# Fitting a nanobody around a leucine on a helix-turn-helix regulator

A leucine on one of the target's helices sits at the centre of this site, where the starting nanobody (VHH) meets it with framework, CDR2 and CDR3 side chains. The target is a helix-turn-helix transcriptional regulator from Herpetosiphonaceae.

Target sequence: MDTVGQLINDLFQTHRKPDGKEYTHKEIFLATGGAIDPSYLSRLRHDKIPNPGRETLLALCRVFKVPPSYFFPELEHLAEGAPEPTTPQLQFRLALRASRLQPDVQEKLEQLFRALQGEDK

Starting nanobody: EVQLVESGGGLVQTGGSLRLSCTASGSISSFAGMGWYRQVPGTQYELVAGILRNGGTFYEDSVKGRFTISRDNAKNTLYLQMNSLKPEDTGMYYCAGHRRGTLPLSWGQGTQVTVSS

Predicted complex (target, then binder):
């Protein structure tokens, strides 16, 4: 099971500056408007904070653009089981309508999505 | 999208002063934080001074007491007052910020600062 520190380290490794370097802790401090002090972020990444606060996790979600569920992977089963009235195809279709893509592009992407879901026998 | 344009660089003698300006095409109050970066030849970009939306400031140790970051929200302008300049301060200076608390920095084109011995 990944720790909170490991989950944060993965964000730094996957969300890099254009020159390929990781963001510094001072840059995260600036980006969060001061919400996460650089020394506190270092302790988080080294698993020195066993129970990070809600506001810290929210600040990380905002700047890295990940959903709150990113930090609670052990709860993925709850998200998958809850929306039985909504199929993956419907969820994808609703996202396409919100995307403002042209209708013919939306139709092509919807067809591709259905093929990837393995509907074809 | 907010564009950032730096100005105020130039050639100065050791001990001299410069004031850098960064004018935004839109409201700078929307940035969670803004800062001045520099690239000294042969080095990585470094954040030398930052200012948060709430007005809090911070500085890289080598510039503390010599540089002052400030902003004027009415003019959508960020400033860097650089005093007691040293040859080590030579580099390209960039205004940058995190709009709406996002990681991709908005960068200007930079302004050259050259401090002669």
């Amino acid at each position: 099971m990944d720790t909170v520190g490991q989950l944060i380290n993965d964000l730094f490794q996957t969300h890099r500056k254009p020159d390929g370097k990781e963001y510094t802790h001072k840059e995260i401090f600036l980006a969060t408007g001061g919400a996460i002090d650089p020394s506190y972020l270092s302790r988080l990444r080294h698993d020195k904070i066993p129970n990070p606060g809600r506001e810290t996790l929210l600040a990380l979600c905002r700047v890295f653009k990940v959903p709150p569920s990113y930090f609670f992977p052990e709860l993925e089963h709850l998200a998958e089981g809850a929306p039985e009235p909504t199929t993956p195809q419907l969820q994808f279709r609703l996202a396409l309508r919100a995307s403002r893509l042209q209708p013919d592009v939306q139709e092509k992407l919807e067809q591709l999505f259905r093929a990837l879901q393995g509907e074809d026998k | 999208e907010v564009q950032l344009v730096e100005s105020g660089g130039g050639l100065v003698q050791t001990g001299g002063s410069l004031r850098l300006s960064c004018t935004a095409s839109g409201s700078i109050s929307s940035f969670a934080g803004m800062g001045w970066y520099r690239q000294v030849p042969g080095t990585q970009y470094e954040l030398v001074a930052g200012i948060l939306r709430n007005g809090g400031t911070f500085y890289e140790d080598s510039v503390k007491g010599r540089f002052t970051i400030s902003r004027d929200n009415a003019k959508n302008t960020l400033y860097l007052q650089m005093n007691s300049l040293k040859p080590e301060d030579t580099g390209m200076y960039y205004c940058a910020g995190h709009r709406r608390g996002t990681l991709p920095l908005s960068w200007g084109q930079g302004t050259q600062v050259t401090v002669s011995s």

Every structure and binding effect described here is computed, not measured. Numbering is sequential along each chain, with no antibody scheme, making that leucine target L30. Swaps are always in the binder, and each candidate is compared with its parent sequence, the best design so far.

## Candidate 1

Binder G33, M34 and I51 graze target L30, and T102 rests on target K65. Does G33→F/M34→V/I51→V/T102→S improve, impair or maintain binding?

It likely impairs it greatly, and no reliable complex is predicted. A ring replacing glycine may crowd L30, though no swap is tested alone.

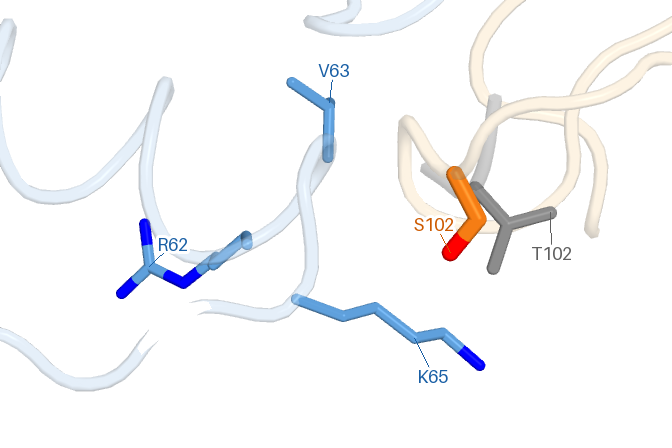
T102→S overlaid on the parent's pose near target R62, V63 and K65, with the old side chain gray, the new orange and the target blue. Only one of the repeated predictions is pictured each time, with dashes for its possible hydrogen bonds; a bond that most other predictions lack is treated as absent in the text.

## Candidate 2

Binder L52 covers target F29, L30, G33 and G34, while L103 meets target Y23, V63 and F64. Binder G101 and L105 make little contact. Would binding be better or worse after L52→V/G101→I/L103→T/L105→A?

Much worse, the prediction says, with no dependable pose. Small, polar threonine may be a poor match for the hydrophobic patch under L103.

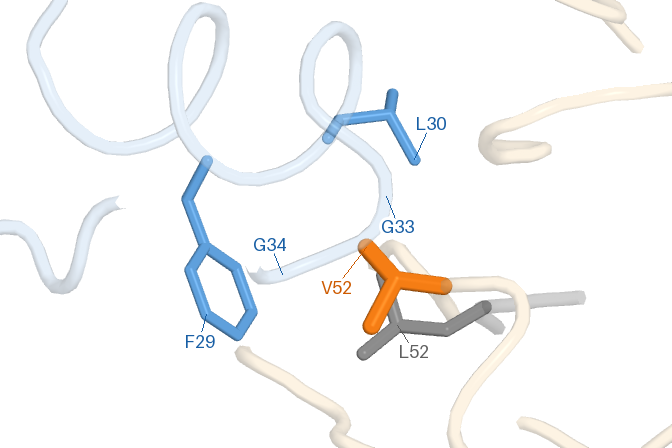
L52→V beside target F29, L30, G33 and G34.

## Candidate 3

In CDR1, A32 skims target L30, A31 and G33, and binder G33 skims L30. What is the expected effect of A32→G/G33→D?

Binding is expected to fall sharply. No convincing complex forms, perhaps because aspartate puts a charge against the hydrophobic leucine.

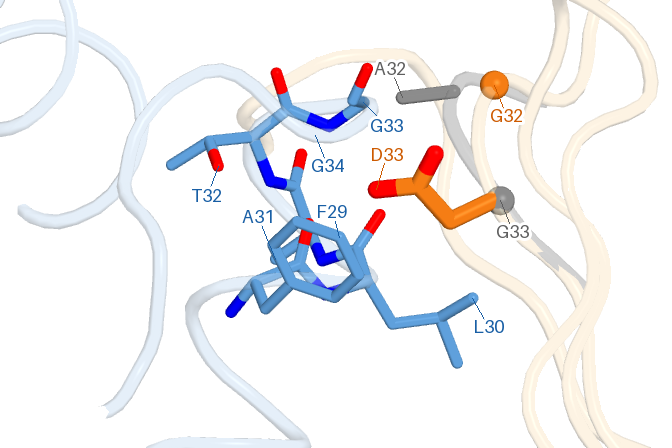
A32→G/G33→D overlaid on the parent's pose beside target F29 through G34.

## Candidate 4

Binder L52 lies across the end of the target helix, and H98 in CDR3 touches target L30 and A31. Is L52→V/H98→F likely to improve, impair or maintain binding?

A large improvement is predicted, and this becomes the parent sequence. V52 keeps leucine's partners, while F98 also reaches target Y23 and E27. Binder G33 gains a backbone-to-backbone hydrogen bond with L30, and T102 bonds to the backbone of target R62 and V63. Together, the swaps may seat the helix more closely.

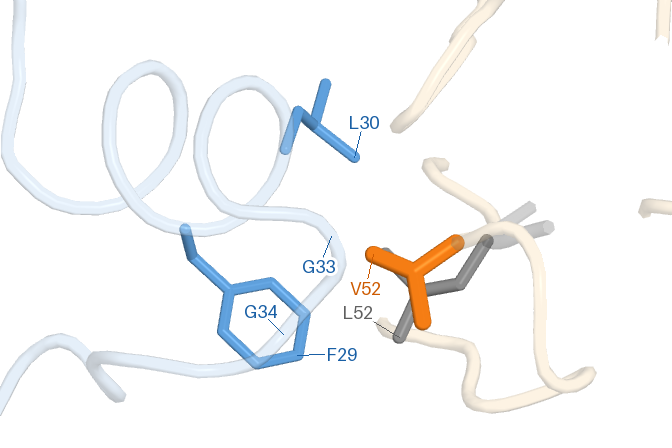
L52→V against target F29, L30, G33 and G34.

## Candidate 5

In CDR2, V52 contacts target F29, L30, G33 and G34, while R53 has no lasting partner. Would the nanobody bind better or worse after V52→A/R53→S?

Better, as modelled, so both swaps carry forward. A52 retains target F29 and G33, and S53 brushes the latter. Binder N54 now hydrogen-bonds to the backbone of target G33 and G34, suggesting that smaller side chains let CDR2 approach this glycine loop.

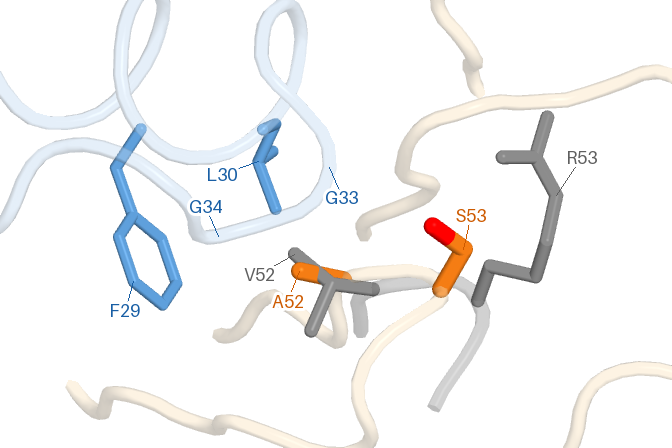
V52→A/R53→S near target F29, L30, G33 and G34.

## Candidate 6

Binder A32 touches target A31, N54 holds the glycine loop, and F58 and F98 flank target L30. Briefly, what should A32→N/N54→S/F58→I/F98→N do to binding?

Little change is expected, and the parent sequence stays. N98 keeps only target A31, but N32 bonds to that residue's backbone, S54 still bonds to the loop, and I58 preserves the old packing. New polar contacts may offset the lost ring at 98.

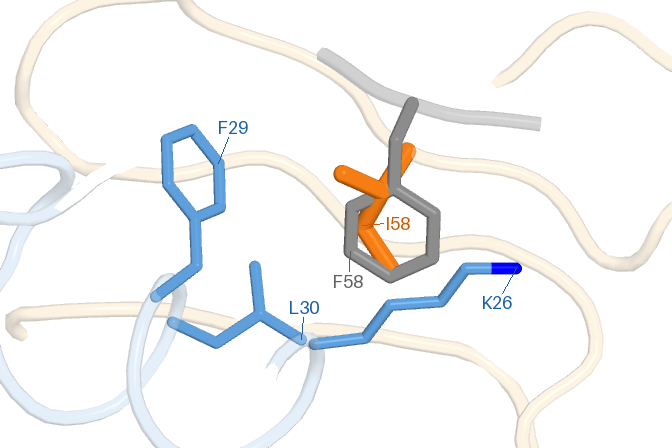
F58→I beside target K26, F29 and L30.

## Candidate 7

Binder N54 bonds to the glycine loop, G56 grazes target F29, F58 covers target K26, F29 and L30, and G101's backbone bonds to target K65. Does N54→T/G56→M/F58→Q/G101→D improve, impair or maintain binding?

Predicted binding is roughly maintained, and the swaps are not kept. T54 loses the loop bonds, but M56 settles on target F29, Q58 trades target L30 for P38, and D101 adds target R62. Gains and losses plausibly cancel.

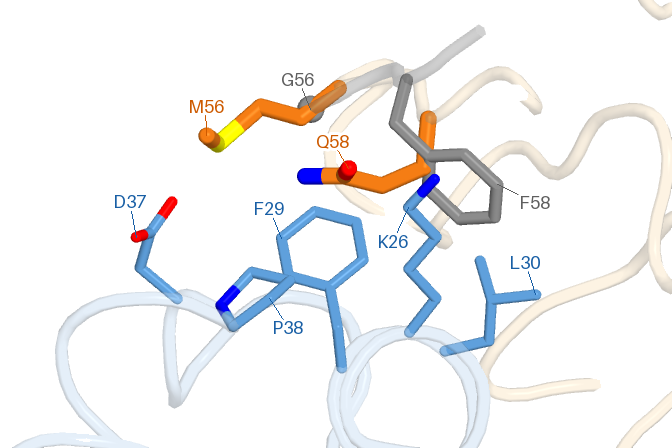
G56→M/F58→Q with target K26, F29, L30, D37 and P38.

## Candidate 8

Binder S53 brushes target G33, while L103 nestles among target Y23, V63 and F64, its backbone bonded to Y23. Is binding better or worse after S53→T/L103→V?

Far worse, by prediction. T53 gains packing on target G33, but V103 loses F64 and the hydrogen bond, and binder F98 leaves Y23. Valine seems too short for this patch.

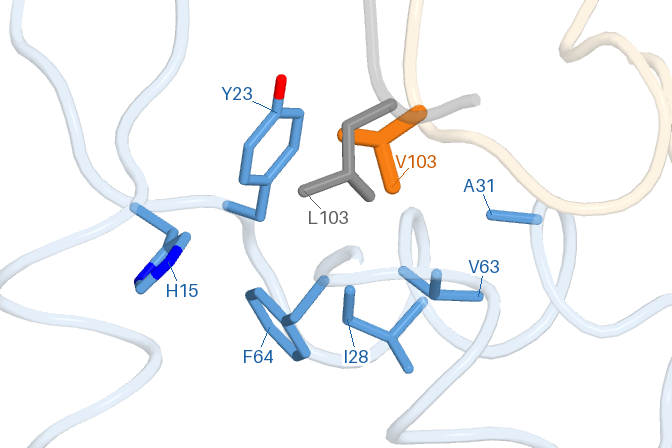
L103→V among target H15, Y23, I28, A31, V63 and F64.

## Candidate 9

Binder A32 rests on target A31, and binder G33 bonds to target L30's backbone. What effect is expected from A32→V/G33→W?

Binding is expected to diminish greatly, with no credible pose. Tryptophan probably cannot fit where the two backbones meet.

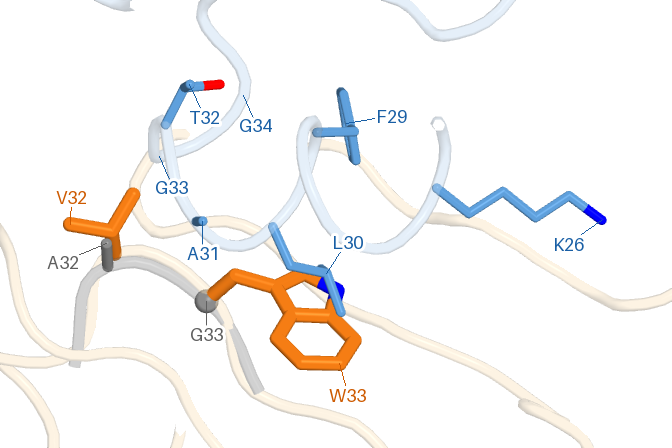
A32→V/G33→W overlaid on the parent's pose near target K26 and F29 through G34.

## Candidate 10

Binder G33 holds that same backbone bond, and I51 only just reaches target L30. Should G33→S/I51→L improve, impair or maintain binding?

A severe impairment is predicted. S33 offers L30 a side-chain hydrogen bond in place of the backbone one, and L51 remains marginal. Binder A32, F58 and F98 each lose packing, suggesting that even serine wedges the helix away.

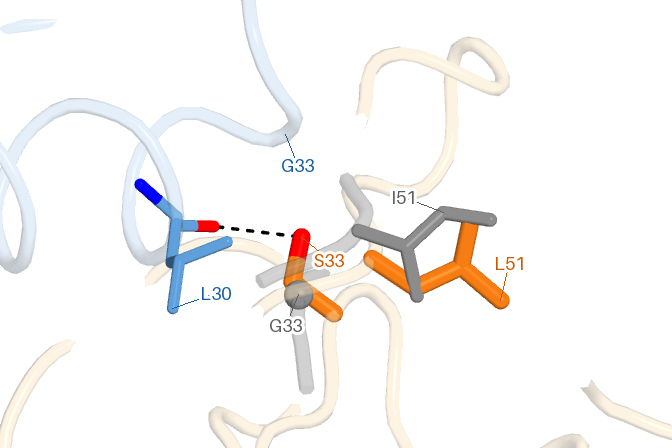
G33→S/I51→L beside target L30 and G33.

## Candidate 11

Binder A52 sits against target F29 and G33, while Y59 lightly touches target K26. Would the nanobody bind better or worse after A52→Y/Y59→K?

Much worse in the computation, which finds no trustworthy pose. Position 52 has accommodated leucine, valine and alanine, but tyrosine may be too large. Lysine could also repel K26.

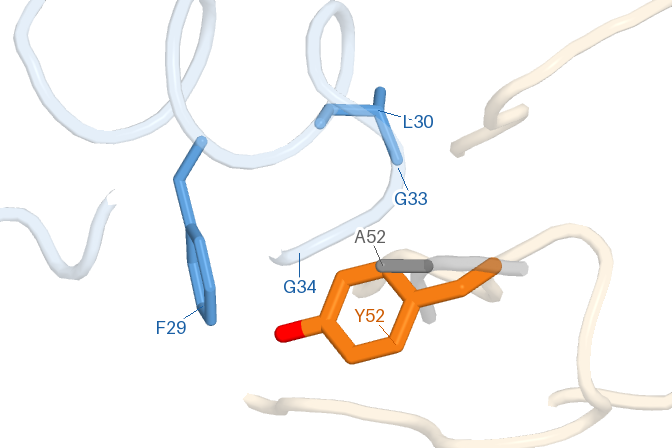
A52→Y with target F29, L30, G33 and G34.

## Candidate 12

Binder A32 meets target A31, M34 grazes target L30, F58 lies along the helix, and L103 fills the hydrophobic patch. What should we expect from A32→V/M34→F/F58→W/L103→Y?

A steep drop in predicted binding. Every swap adds bulk, so crowding is plausible, but there is no reliable pose to show where.

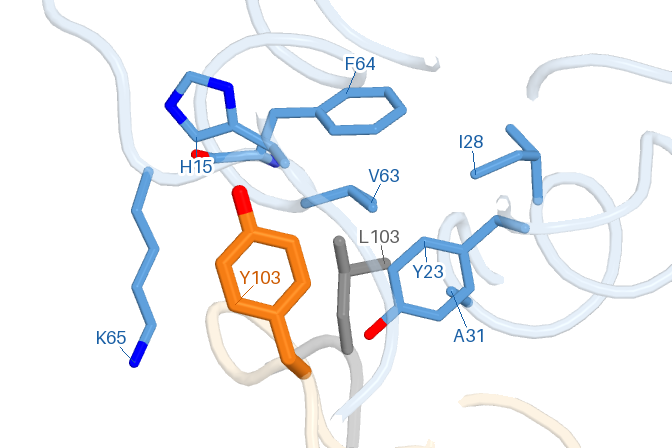
L103→Y among target H15, Y23, I28, A31, V63, F64 and K65.

## Candidate 13

Binder A32, G33 and F58 line the helix around target L30, and S53 skims the glycine loop. Does A32→L/G33→L/S53→G/F58→Y improve, impair or maintain binding?

It likely impairs it badly, as no settled complex is predicted. Losing binder G33 is again a reasonable suspect, since any side chain there may obstruct the backbone contact.

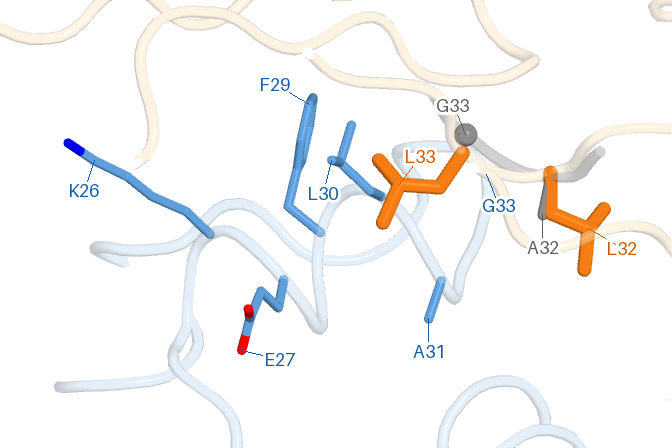
A32→L/G33→L overlaid on the parent's pose near target K26, E27, F29, L30, A31 and G33.

## Candidate 14

Binder T57 has no regular target partner, and L105 grazes target E27. Would the nanobody bind better or worse after T57→N/L105→F?

Worse, according to the prediction. N57 brushes target F29, and F105 reaches target K17 and Y23, while binder F98 loses Y23. The new ring may disturb existing CDR3 packing.

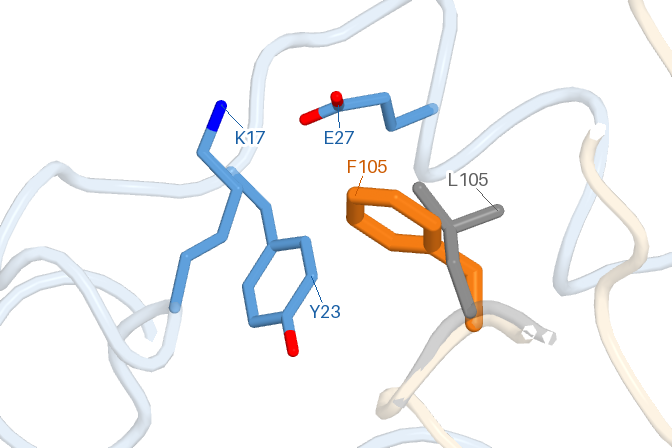
L105→F beside target K17, Y23 and E27.

## Candidate 15

Binder F98 and L103 share target Y23 and cover the neighbouring hydrophobic surface, whereas T57 and Y59 make little contact. What is the expected effect of T57→I/Y59→I/F98→L/L103→M?

Much weaker binding is expected. The isoleucines stay peripheral, L98 loses target Y23 and E27, and M103 loses target F64 and the bond to Y23. Shape appears to matter here as well as hydrophobicity.

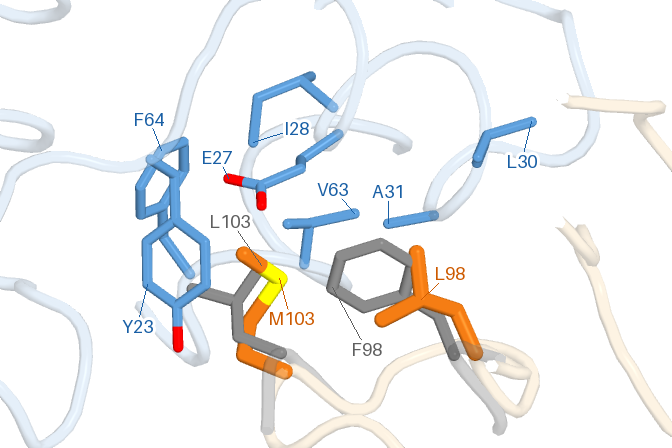
F98→L/L103→M with target Y23, E27, I28, L30, A31, V63 and F64.

## Candidate 16

Binder N54 bonds to target G33 and G34, and F58 covers target K26, F29 and L30. Will N54→I/F58→E improve, impair or maintain binding?

Modelled binding stays similar, and the parent sequence remains. I54 touches G34 without hydrogen bonds, and E58 meets target K26, F29 and P38, near the like charge of target D37. Added packing by framework Y37 and L47 may compensate.

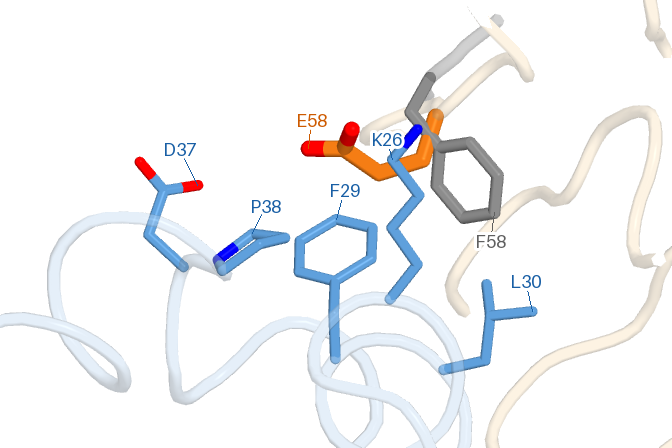
F58→E near target K26, F29, L30, D37 and P38.

## Candidate 17

Binder G33 bonds to target L30, and L103 sits against target Y23, V63 and F64. Is binding better or worse with G33→F/L103→F?

Far worse, as computed, with no clear pose. Either ring could overfill a close-fitting spot, and their effects cannot be separated.

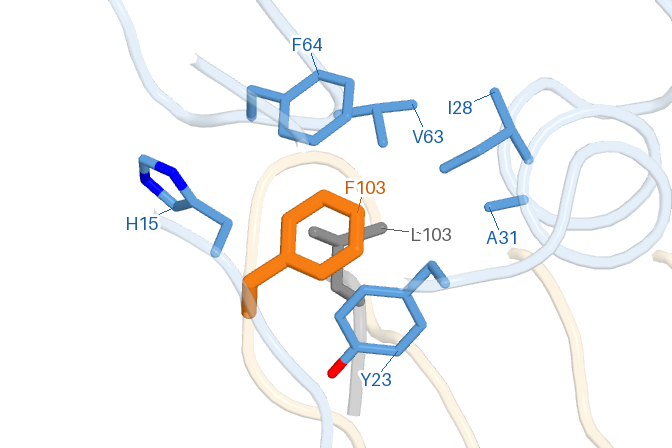
L103→F among target H15, Y23, I28, A31, V63 and F64.

## Candidate 18

Binder A32 touches target A31, M34 skims target L30, N54 holds the glycine loop, and F98 spans target Y23, E27, L30 and A31. In short, what should A32→H/M34→V/N54→Q/F98→H do?

It is expected to weaken binding greatly. H32 and Q54 bond to the target backbone and V34 changes little, but H98 loses Y23 and E27, and binder L103 loses its bond to Y23. Candidate 6 tolerates similar losses, so the contacts do not fully explain this.

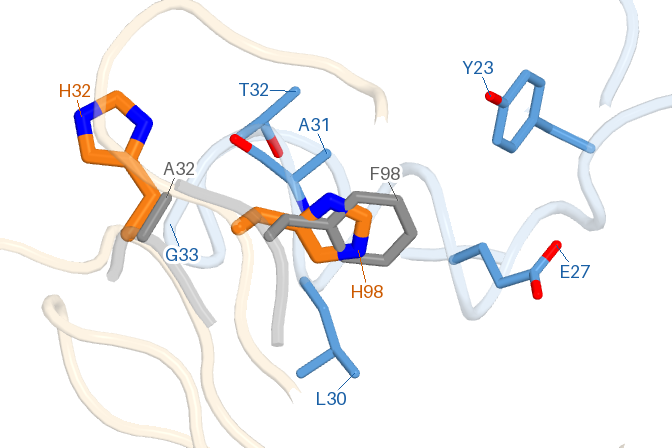
A32→H/F98→H with target Y23, E27, L30, A31, T32 and G33.

## Candidate 19

Binder A32 rests on target A31, and F58 on target K26, F29 and L30. T102 grazes target A31 and K65, and P104 target Y23. Does A32→S/F58→I/T102→S/P104→E improve, impair or maintain binding?

Predicted binding improves, and all the swaps are kept. S32 hydrogen-bonds to the backbone of L30 and A31, I58 retains the ring's partners, and S102 and E104 make little or no contact. Framework Y37, Q44 and L47 gain packing. Serine may help by capping the end of the helix, though its effect is not isolated.

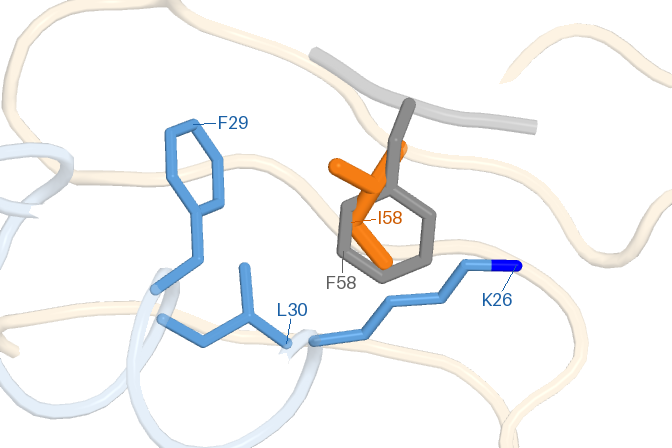
F58→I against target K26, F29 and L30.

## What does this target want from a binder?

Candidate 19 is the best overall, with far better predicted binding than the start. It carries A32→S/L52→A/R53→S/F58→I/H98→F/T102→S/P104→E.

Final sequence: EVQLVESGGGLVQTGGSLRLSCTASGSISSFSGMGWYRQVPGTQYELVAGIASNGGTIYEDSVKGRFTISRDNAKNTLYLQMNSLKPEDTGMYYCAGFRRGSLELSWGQGTQVTVSS

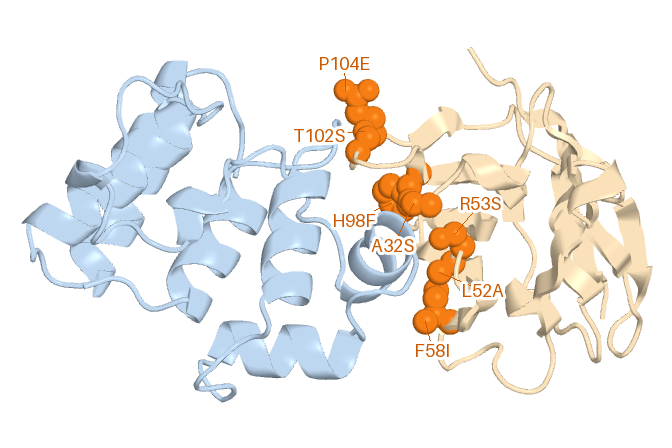
The final complex, with the target pale blue, the binder pale orange and side chains that differ from the start as orange spheres.

The predictions favor a close approach to the helix bearing target L30, with glycine at binder 33 for backbone contact, a small hydrogen-bond donor at 32, and a small side chain at 52. In CDR3 they favor leucine at 103 against target Y23, V63 and F64, and phenylalanine at 98, although asparagine is tolerated there in one combination. Framework Y37 and Q44 add hydrogen bonds to target E27 and K21, respectively.

Binder positions 54 and 58 accept varied chemistry, with asparagine and isoleucine in the best design. The changes to avoid, judging from swaps always made in groups, are any side chain at binder 33, a large ring at 52, and replacement of L103.